# Shaping a minibinder against a Collinsella sigma factor

The target is a sigma-70 family RNA polymerase sigma factor from Collinsella, or possibly one domain of it. The site considered here is a helical surface bearing both hydrophobic and polar side chains, including several arginines.

Target sequence: MVPILRRGEISPTLAQFRLYWFVALDMERQKTRRKIDLMRPEGDPRRERALYCMGRQEEVLDRAYADMREMAPTVGERAVEVITAHYLEGEDWHDLSARIGIAYDKCKKIAYRAFREYDAAT

The starting minibinder, 87 residues long: MKKSDIINELIEALENAKNKSEAIDAILETKSFYFVLGPSLGKKLVKGGRKFFKKNADDLEDIDDLSPKKVKKLADDLLKALKKAQA

Co-folded model of the target and the binder:
């Protein structure tokens, strides 16, 4: 049974995976900038920031993959494929839709339903 | 590392974004730092930023599909939230 959400409430699992999404996408988009910053001298604030944030973001994504593995028995293989590709690996919804042959809106619905199903089971 | 320096650089990135891609980069970097730094950012800054990200969550998930005008509006709104929280 899917838990009853109050007005304005968002699925806790969806909210968590949106945070994973922002981290995954930010890491992908920052790759070149981080490569440059990591070559700066020790003590440079830009290098120190890059090291700190990269380490923290990697820890976050390790937790994301662990969470996905925990969800897998409840939500099924198709949901795992969709959620991993978009939320953990940063694939755009349109590219994912084209690659797996499922309509753009349905890819999103698969993910959102899976998050609610997991909320209900936990 | 100094958290105020990071926030100032994020504000600078939002102010200096010249196109949709740069604005998206600045917005996503800001969200990532909010998640990474969390409660250590101070109450006022956390509240302002998280309100923005909660309000705009659906649009931000599809941010690459938004018009450049909409992305600029989002970046400007985020910039305002950060500046108010810094004061």
């Amino acid at each position: 049974m899917v838990p009853i959400l109050r007005r304005g409430e968002i699925s806790p699992t969806l909210a968590q995976f949106r945070l994973y999404w922002f981290v995954a996408l930010d890491m992908e988009r920052q790759k070149t900038r981080r490569k440059i910053d990591l070559m700066r001298p020790e003590g440079d604030p830009r290098r120190e920031r890059a090291l700190y944030c990269m380490g923290r973001q990697e820890e976050v994504l390790d937790r994301a993959y662990a969470d996905m593995r925990e969800m897998a028995p409840t939500v099924g293989e198709r949901a795992v494929e969709v959620i991993t590709a978009h939320y953990l690996e940063g694939e755009d919804w349109h590219d994912l839709s084209a690659r797996i042959g499922i309509a753009y809106d349905k890819c999103k619905k698969i993910a959102y339903r899976a998050f609610r199903e997991y909320d209900a089971a936990t | 590392m100094k958290k105020s320096d990071i926030i100032n650089e994020l504000i600078e990135a939002l102010e200096n974004a010249k196109n949709k891609s740069e604005a998206i980069d600045a917005i996503l970097e800001t969200k990532s730092f909010y998640f990474v730094l969390g409660p250590s950012l101070g109450k006022k800054l956390v509240k302002g930023g998280r309100k923005f990200f909660k309000k705009n969550a659906d649009d931000l998930e599809d941010i690459d599909d938004l018009s450049p005008k909409k992305v600029k509006k989002l970046a400007d709104d985020l910039l305002k939230a950060l500046k108010k929280a810094q004061a």

All structures and outcomes here are computed, and no experiment supports these judgments of the interface. Each mutant is made from, and compared with, the best design so far, called the template. Changes always refer to the binder.

## Mutant 1: E61Q and D64F

The changes E61Q and D64F are predicted to impair binding. They remove negative charge from binder helix 3, but neither the starting design nor the mutant can be placed reliably on the target, so contacts cannot explain the result.

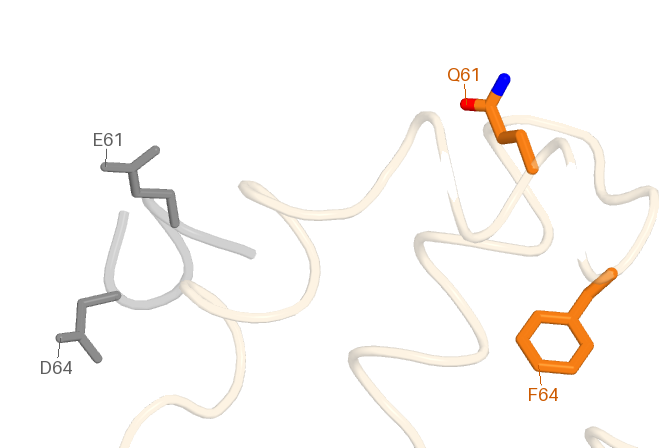
E61Q and D64F, with the old binder laid onto the new pose, old side chains gray and new ones orange; target residues, blue in close-ups, are too distant to appear here. Each close-up shows one of several predicted models, with close polar atoms joined by dashes; the text follows the consensus of the predictions, so the two can differ.

## Mutant 2: I6T and E29I

Combining I6T with E29I is predicted to be deleterious. Binder helix 1 gains a polar group and helix 2 a hydrophobic one, again without a dependable binding arrangement to interpret.

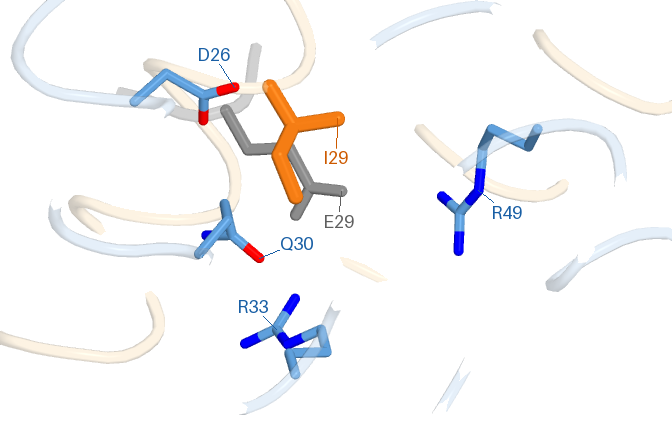
E29I with target D26, Q30, R33 and R49.

## Mutant 3: F35K and E61A

For F35K with E61A, the predicted effect is negative. Binder helix 2 trades an aromatic ring for a positive charge, and helix 3 loses an acid. Placement remains uncertain, and the starting design is still the template.

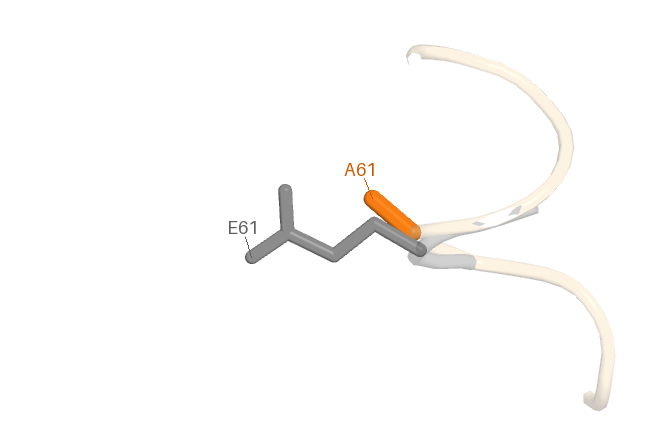
E61A, with the old binder laid onto the new pose and no target residue near enough to draw.

## Mutant 4: E9W and F33M

Together, E9W and F33M are predicted to be highly advantageous. A well-defined complex emerges: binder W9, in helix 1, rests against target P45 and R49, while binder M33, in helix 2, meets target C53 and Q57. Flexible methionine may fit where a rigid ring does not, although this mutant cannot separate the two changes. Both enter the template.

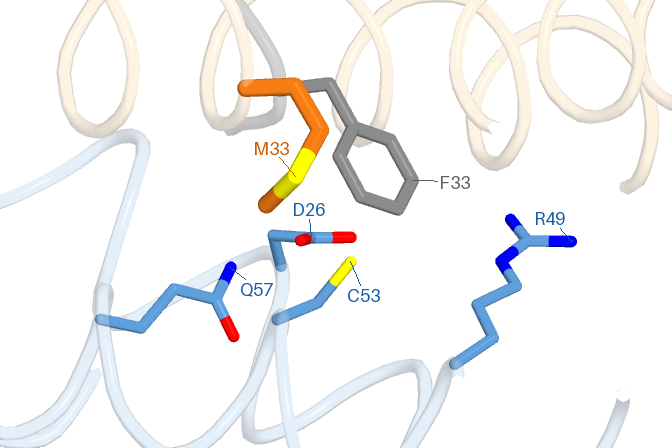
F33M with target D26, R49, C53 and Q57.

## Mutant 5: L60M

With L60M, predicted affinity is higher. This helix 3 position touches target F22 both before and after, so the gain may reflect a better fit of the unbranched, sulfur-containing chain against the ring. The change is kept.

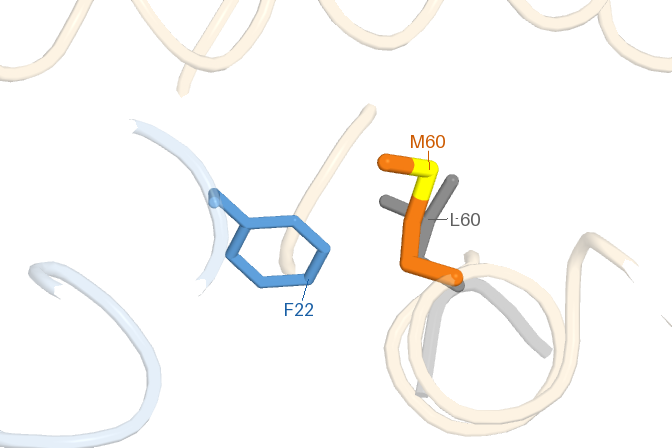
L60M with target F22.

## Mutant 6: E29L and F35K

The pair E29L and F35K is predicted to be severely damaging. In the template, binder E29 forms a salt bridge with target R33, and binder F35 nestles among target L19, Y20, V23 and V60. The mutant has no reliable placement. Losing the charge pair, putting lysine in a hydrophobic patch, or both could be responsible.

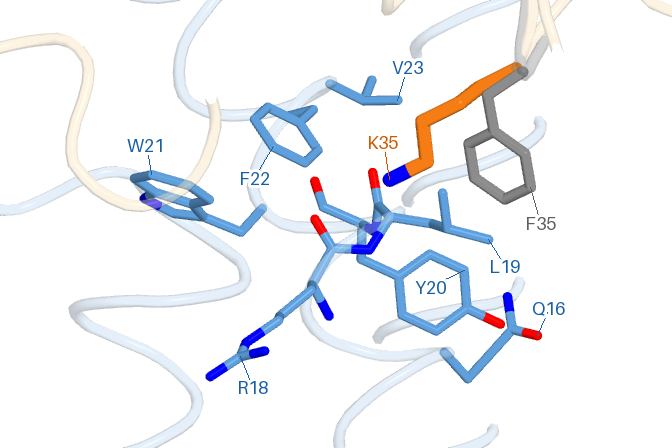
F35K, laid onto the template's pose, with target residues including L19, Y20 and V23.

## Mutant 7: S32G

S32G is predicted to impair binding greatly. Binder S32 hydrogen bonds to target D26 and Q57, and with glycine the complex becomes uncertain. Glycine lacks the hydroxyl and may also loosen binder helix 2.

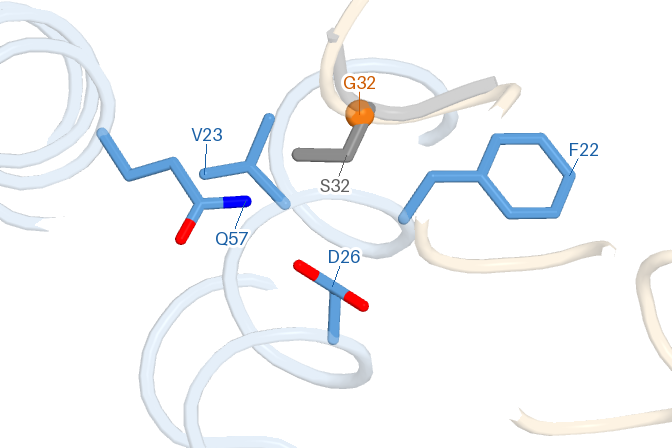
S32G with target F22, V23, D26 and Q57.

## Mutant 8: D25K and L28M

Predicted affinity is much lower with D25K and L28M. Binder D25 forms a salt bridge with target R29, whereas lysine only grazes target R29 and Q30. At binder position 28, methionine keeps target F22 but exchanges target L25 for R29. Binder S21 and I24 also lose their hold on that arginine, although binder I6 reaches target C53. Charge repulsion is a plausible cause, but methionine may contribute.

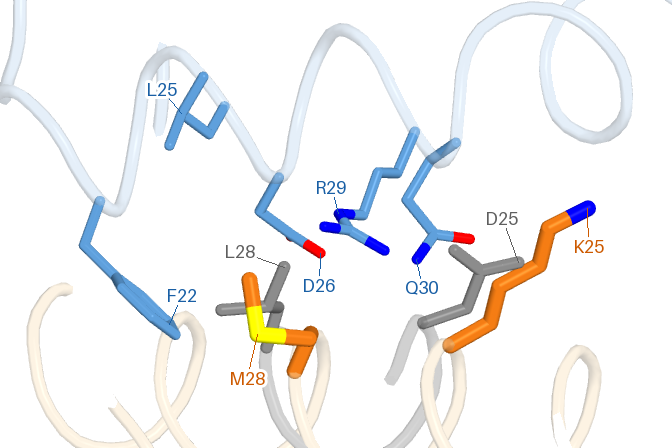
L28M and D25K with target F22, L25, D26, R29 and Q30.

## Mutant 9: F35Q and E61A

F35Q with E61A has a strongly negative predicted effect. Polar glutamine replaces the ring that occupies the target's hydrophobic patch, and alanine cannot reproduce the salt bridge from binder E61 to target R18. No trustworthy arrangement remains, and either loss could matter.

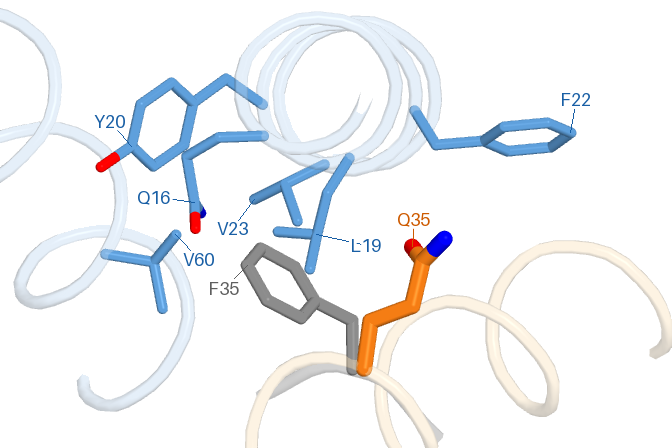
F35Q with target Q16, L19, Y20, F22, V23 and V60.

## Mutant 10: L28I and E61Q

L28I and E61Q together are predicted to be beneficial. Binder I28 retains contact with target F22 and L25 and extends to D26. Binder Q61 stays against target R18, with a hydrogen bond in place of the salt bridge. Nearby, binder E29 gains contact with target D26, while binder S21 loses a hydrogen bond to target R29. Closer packing may explain the gain, but neither change is tested alone. Both are carried forward.

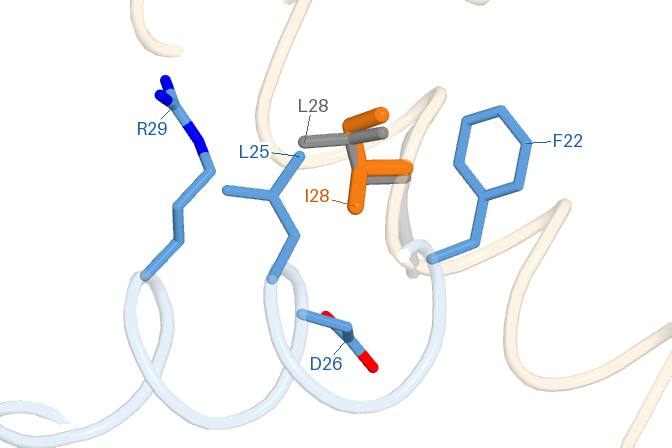
L28I with target F22, L25, D26 and R29.

## Mutant 11: D25H and E29D

Introducing D25H and E29D is predicted to be strongly deleterious. Binder H25 touches target R29 without the former salt bridge. The shortened acid at binder position 29 keeps its hydrogen bond to target Q30, but loses the bridge to target R33 and lies near the like charge of target D26. Even a conservative change can misplace a charge. Binder S21 and I24 also release target R29, and binder I28 leaves target F22.

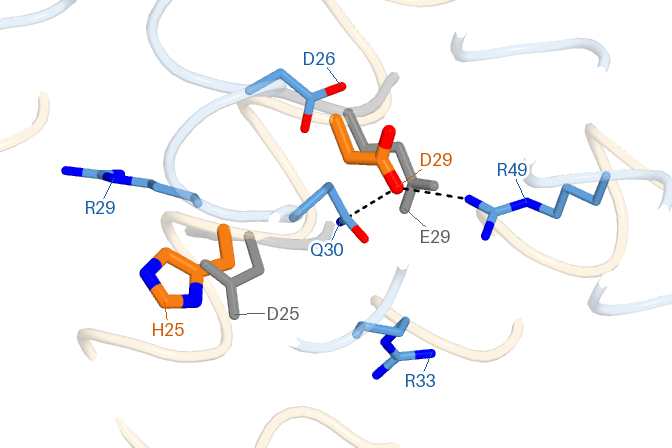
E29D and D25H with target D26, R29, Q30, R33 and R49.

## Mutant 12: S32A

S32A lowers predicted affinity. Alanine sits against target V23 and D26 but cannot make serine's hydrogen bonds, and binder I28, V36 and L37 lose contact with target F22, V23 and R56, respectively. The penalty is milder than that of glycine in the earlier template, perhaps because alanine preserves some packing and favors a helix.

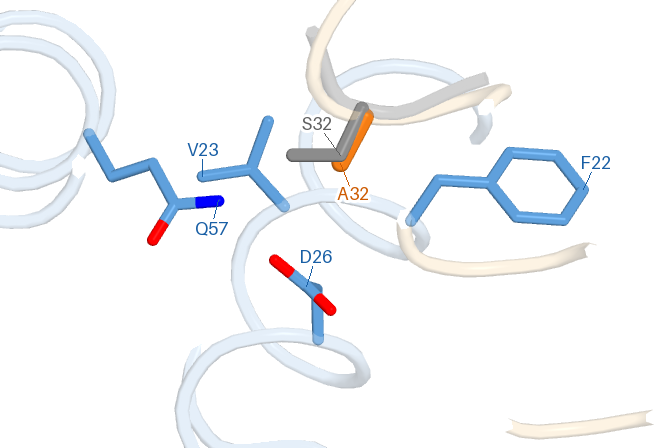
S32A with target F22, V23, D26 and Q57.

## Mutant 13: D25Q and V36M

The combination of D25Q and V36M is predicted to be very damaging. Binder Q25 gives up the bridge to target R29 and merely brushes target Q30. Binder M36 still meets target R56, Q57 and V60, but lacks valine's contact with target V23 and its backbone hydrogen bond to R56, suggesting a poorer fit. Binder I28 shifts from target F22 to R29, which binder S21 and I24 no longer engage.

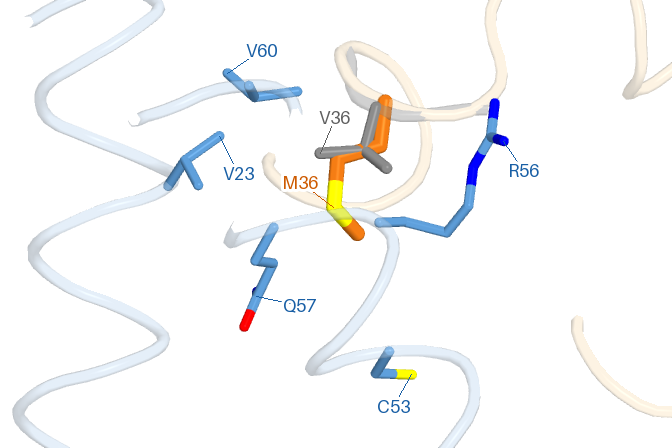
V36M with target V23, C53, R56, Q57 and V60.

## Mutant 14: W9Y and S32H

With W9Y and S32H, predicted affinity falls sharply. Tyrosine shrinks the ring that lies against target R49, while histidine adds bulk where serine bonds to target D26 and Q57. Crowding there is plausible, but the mutant's placement is too uncertain to show it.

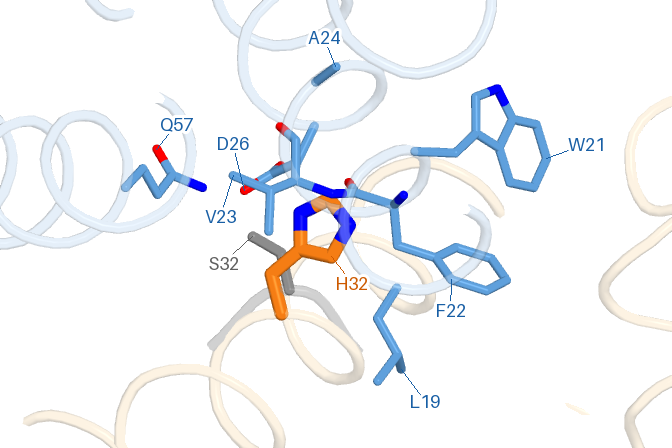
S32H, laid onto the template's pose, with target residues including F22, V23, D26 and Q57.

## Mutant 15: W9L and S32N

W9L plus S32N is predicted to impair binding severely. The same template contacts are at stake, and again no dependable complex results. Asparagine can form hydrogen bonds but may be too large to stand in for serine; a contribution from leucine cannot be excluded.

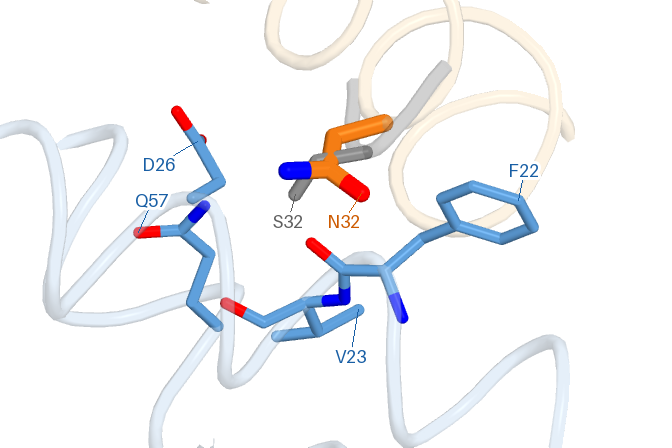
S32N, laid onto the template's pose, with target F22, V23, D26 and Q57.

## Mutant 16: D25K and V36S

The predicted effect of D25K and V36S is strongly negative. The binder no longer docks convincingly. Lysine may repel target R29, and serine offers little of the nonpolar surface that valine presents to target V23 and V60.

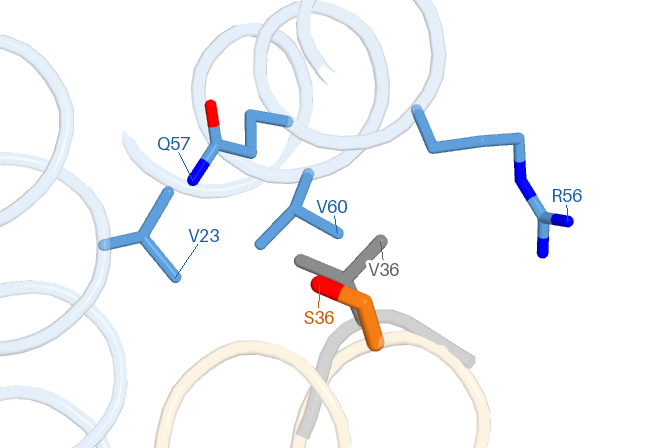
V36S, laid onto the template's pose, with target V23, R56, Q57 and V60.

## Mutant 17: D25N

D25N is predicted to be neutral. Asparagine replaces the salt bridge to target R29 with a hydrogen bond and packing, so a negative charge appears dispensable. Binder S21 and I24 lose that arginine, and binder I28 moves to it from target F22. The same losses occur in mutants 11 and 13, so they alone are unlikely to explain those large penalties. The template keeps D25.

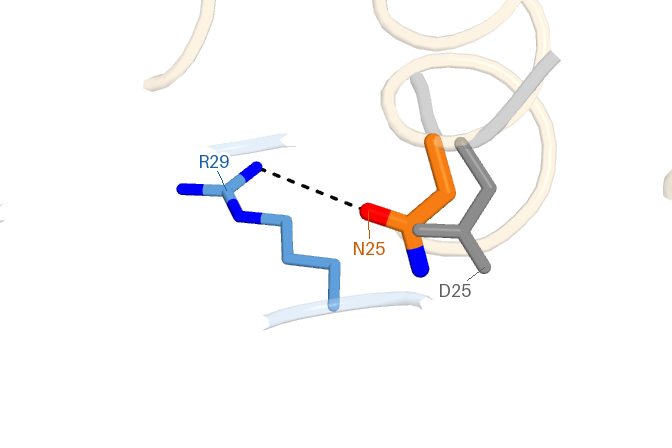
D25N with target R29.

## Mutant 18: S32F

S32F is predicted to be highly deleterious. The hydroxyl that links target D26 and Q57 gives way to a large ring, and the complex becomes ill-defined. This single change supports the inference that the position has little room for bulk.

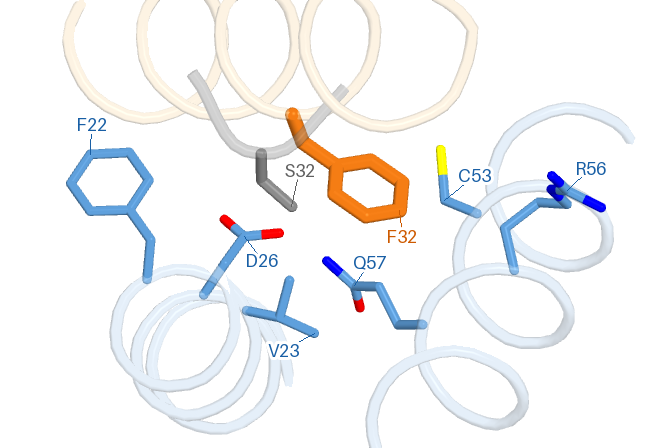
S32F with target F22, V23, D26, C53, R56 and Q57.

## Mutant 19: W9E

W9E, which restores the starting residue, is predicted to be tolerated, with essentially no difference from the template. Glutamate keeps the contact with target R49 and adds a salt bridge. Binder D5 also pairs with that arginine, binder I6 reaches target C53, and binder M1 loses target E48. This suggests that F33M supplies most of the gain in mutant 4, although the background has since changed. The template keeps W9.

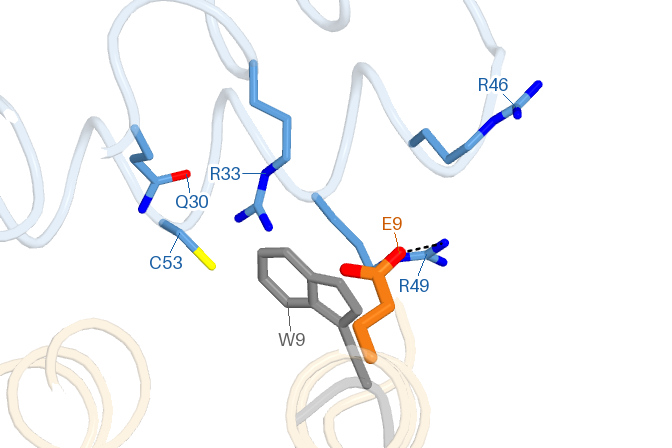
W9E with target Q30, R33, R46, R49 and C53.

## The final design

The best design is mutant 10, which carries E9W, L28I, F33M, L60M and E61Q. Its interface is modelled with confidence, and its predicted binding is far better than that of the starting design.

Final sequence: MKKSDIINWLIEALENAKNKSEAIDAIIETKSMYFVLGPSLGKKLVKGGRKFFKKNADDMQDIDDLSPKKVKKLADDLLKALKKAQA

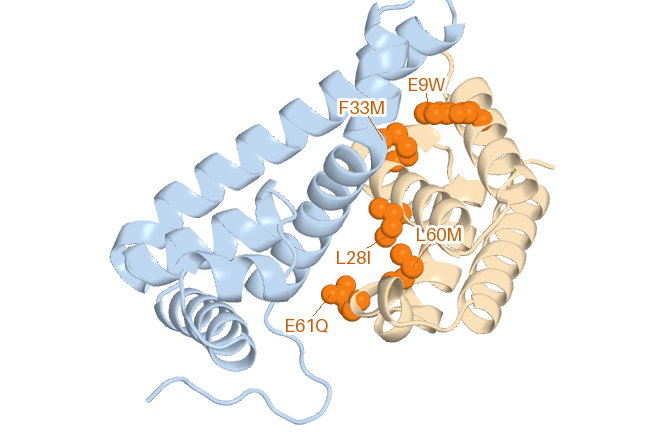
The whole final complex, with the target pale blue, the binder pale orange and side chains that differ from the start as orange spheres.

## What the target wants from a binder

The predictions favor an interface centered on binder helix 2. The clearest preference is for serine at position 32, whose small side chain hydrogen bonds to target D26 and Q57. Around it, they favor hydrophobic binder residues: M33 against target C53 and Q57, F35 in the patch of target L19, Y20, V23 and V60, V36 beside target V23 and V60, and I28 against target F22 and L25. The evidence for these four comes from paired changes. In helix 3, a single change shows a preference for methionine over leucine at position 60, next to target F22.

The target's arginines are best matched, in these models, by acids or suitably sized amides. Binder E29 reaches target R33, aspartate or asparagine at binder position 25 suits target R29, and binder Q61 serves target R18. Binder position 9 accepts either tryptophan or glutamate against target R49.

The predictions disfavor removing the hydroxyl or adding bulk at binder position 32. With less certainty about individual causes, they also argue against polar residues at 35, serine or methionine at 36, leucine or aspartate at 29, and lysine, histidine or glutamine at 25.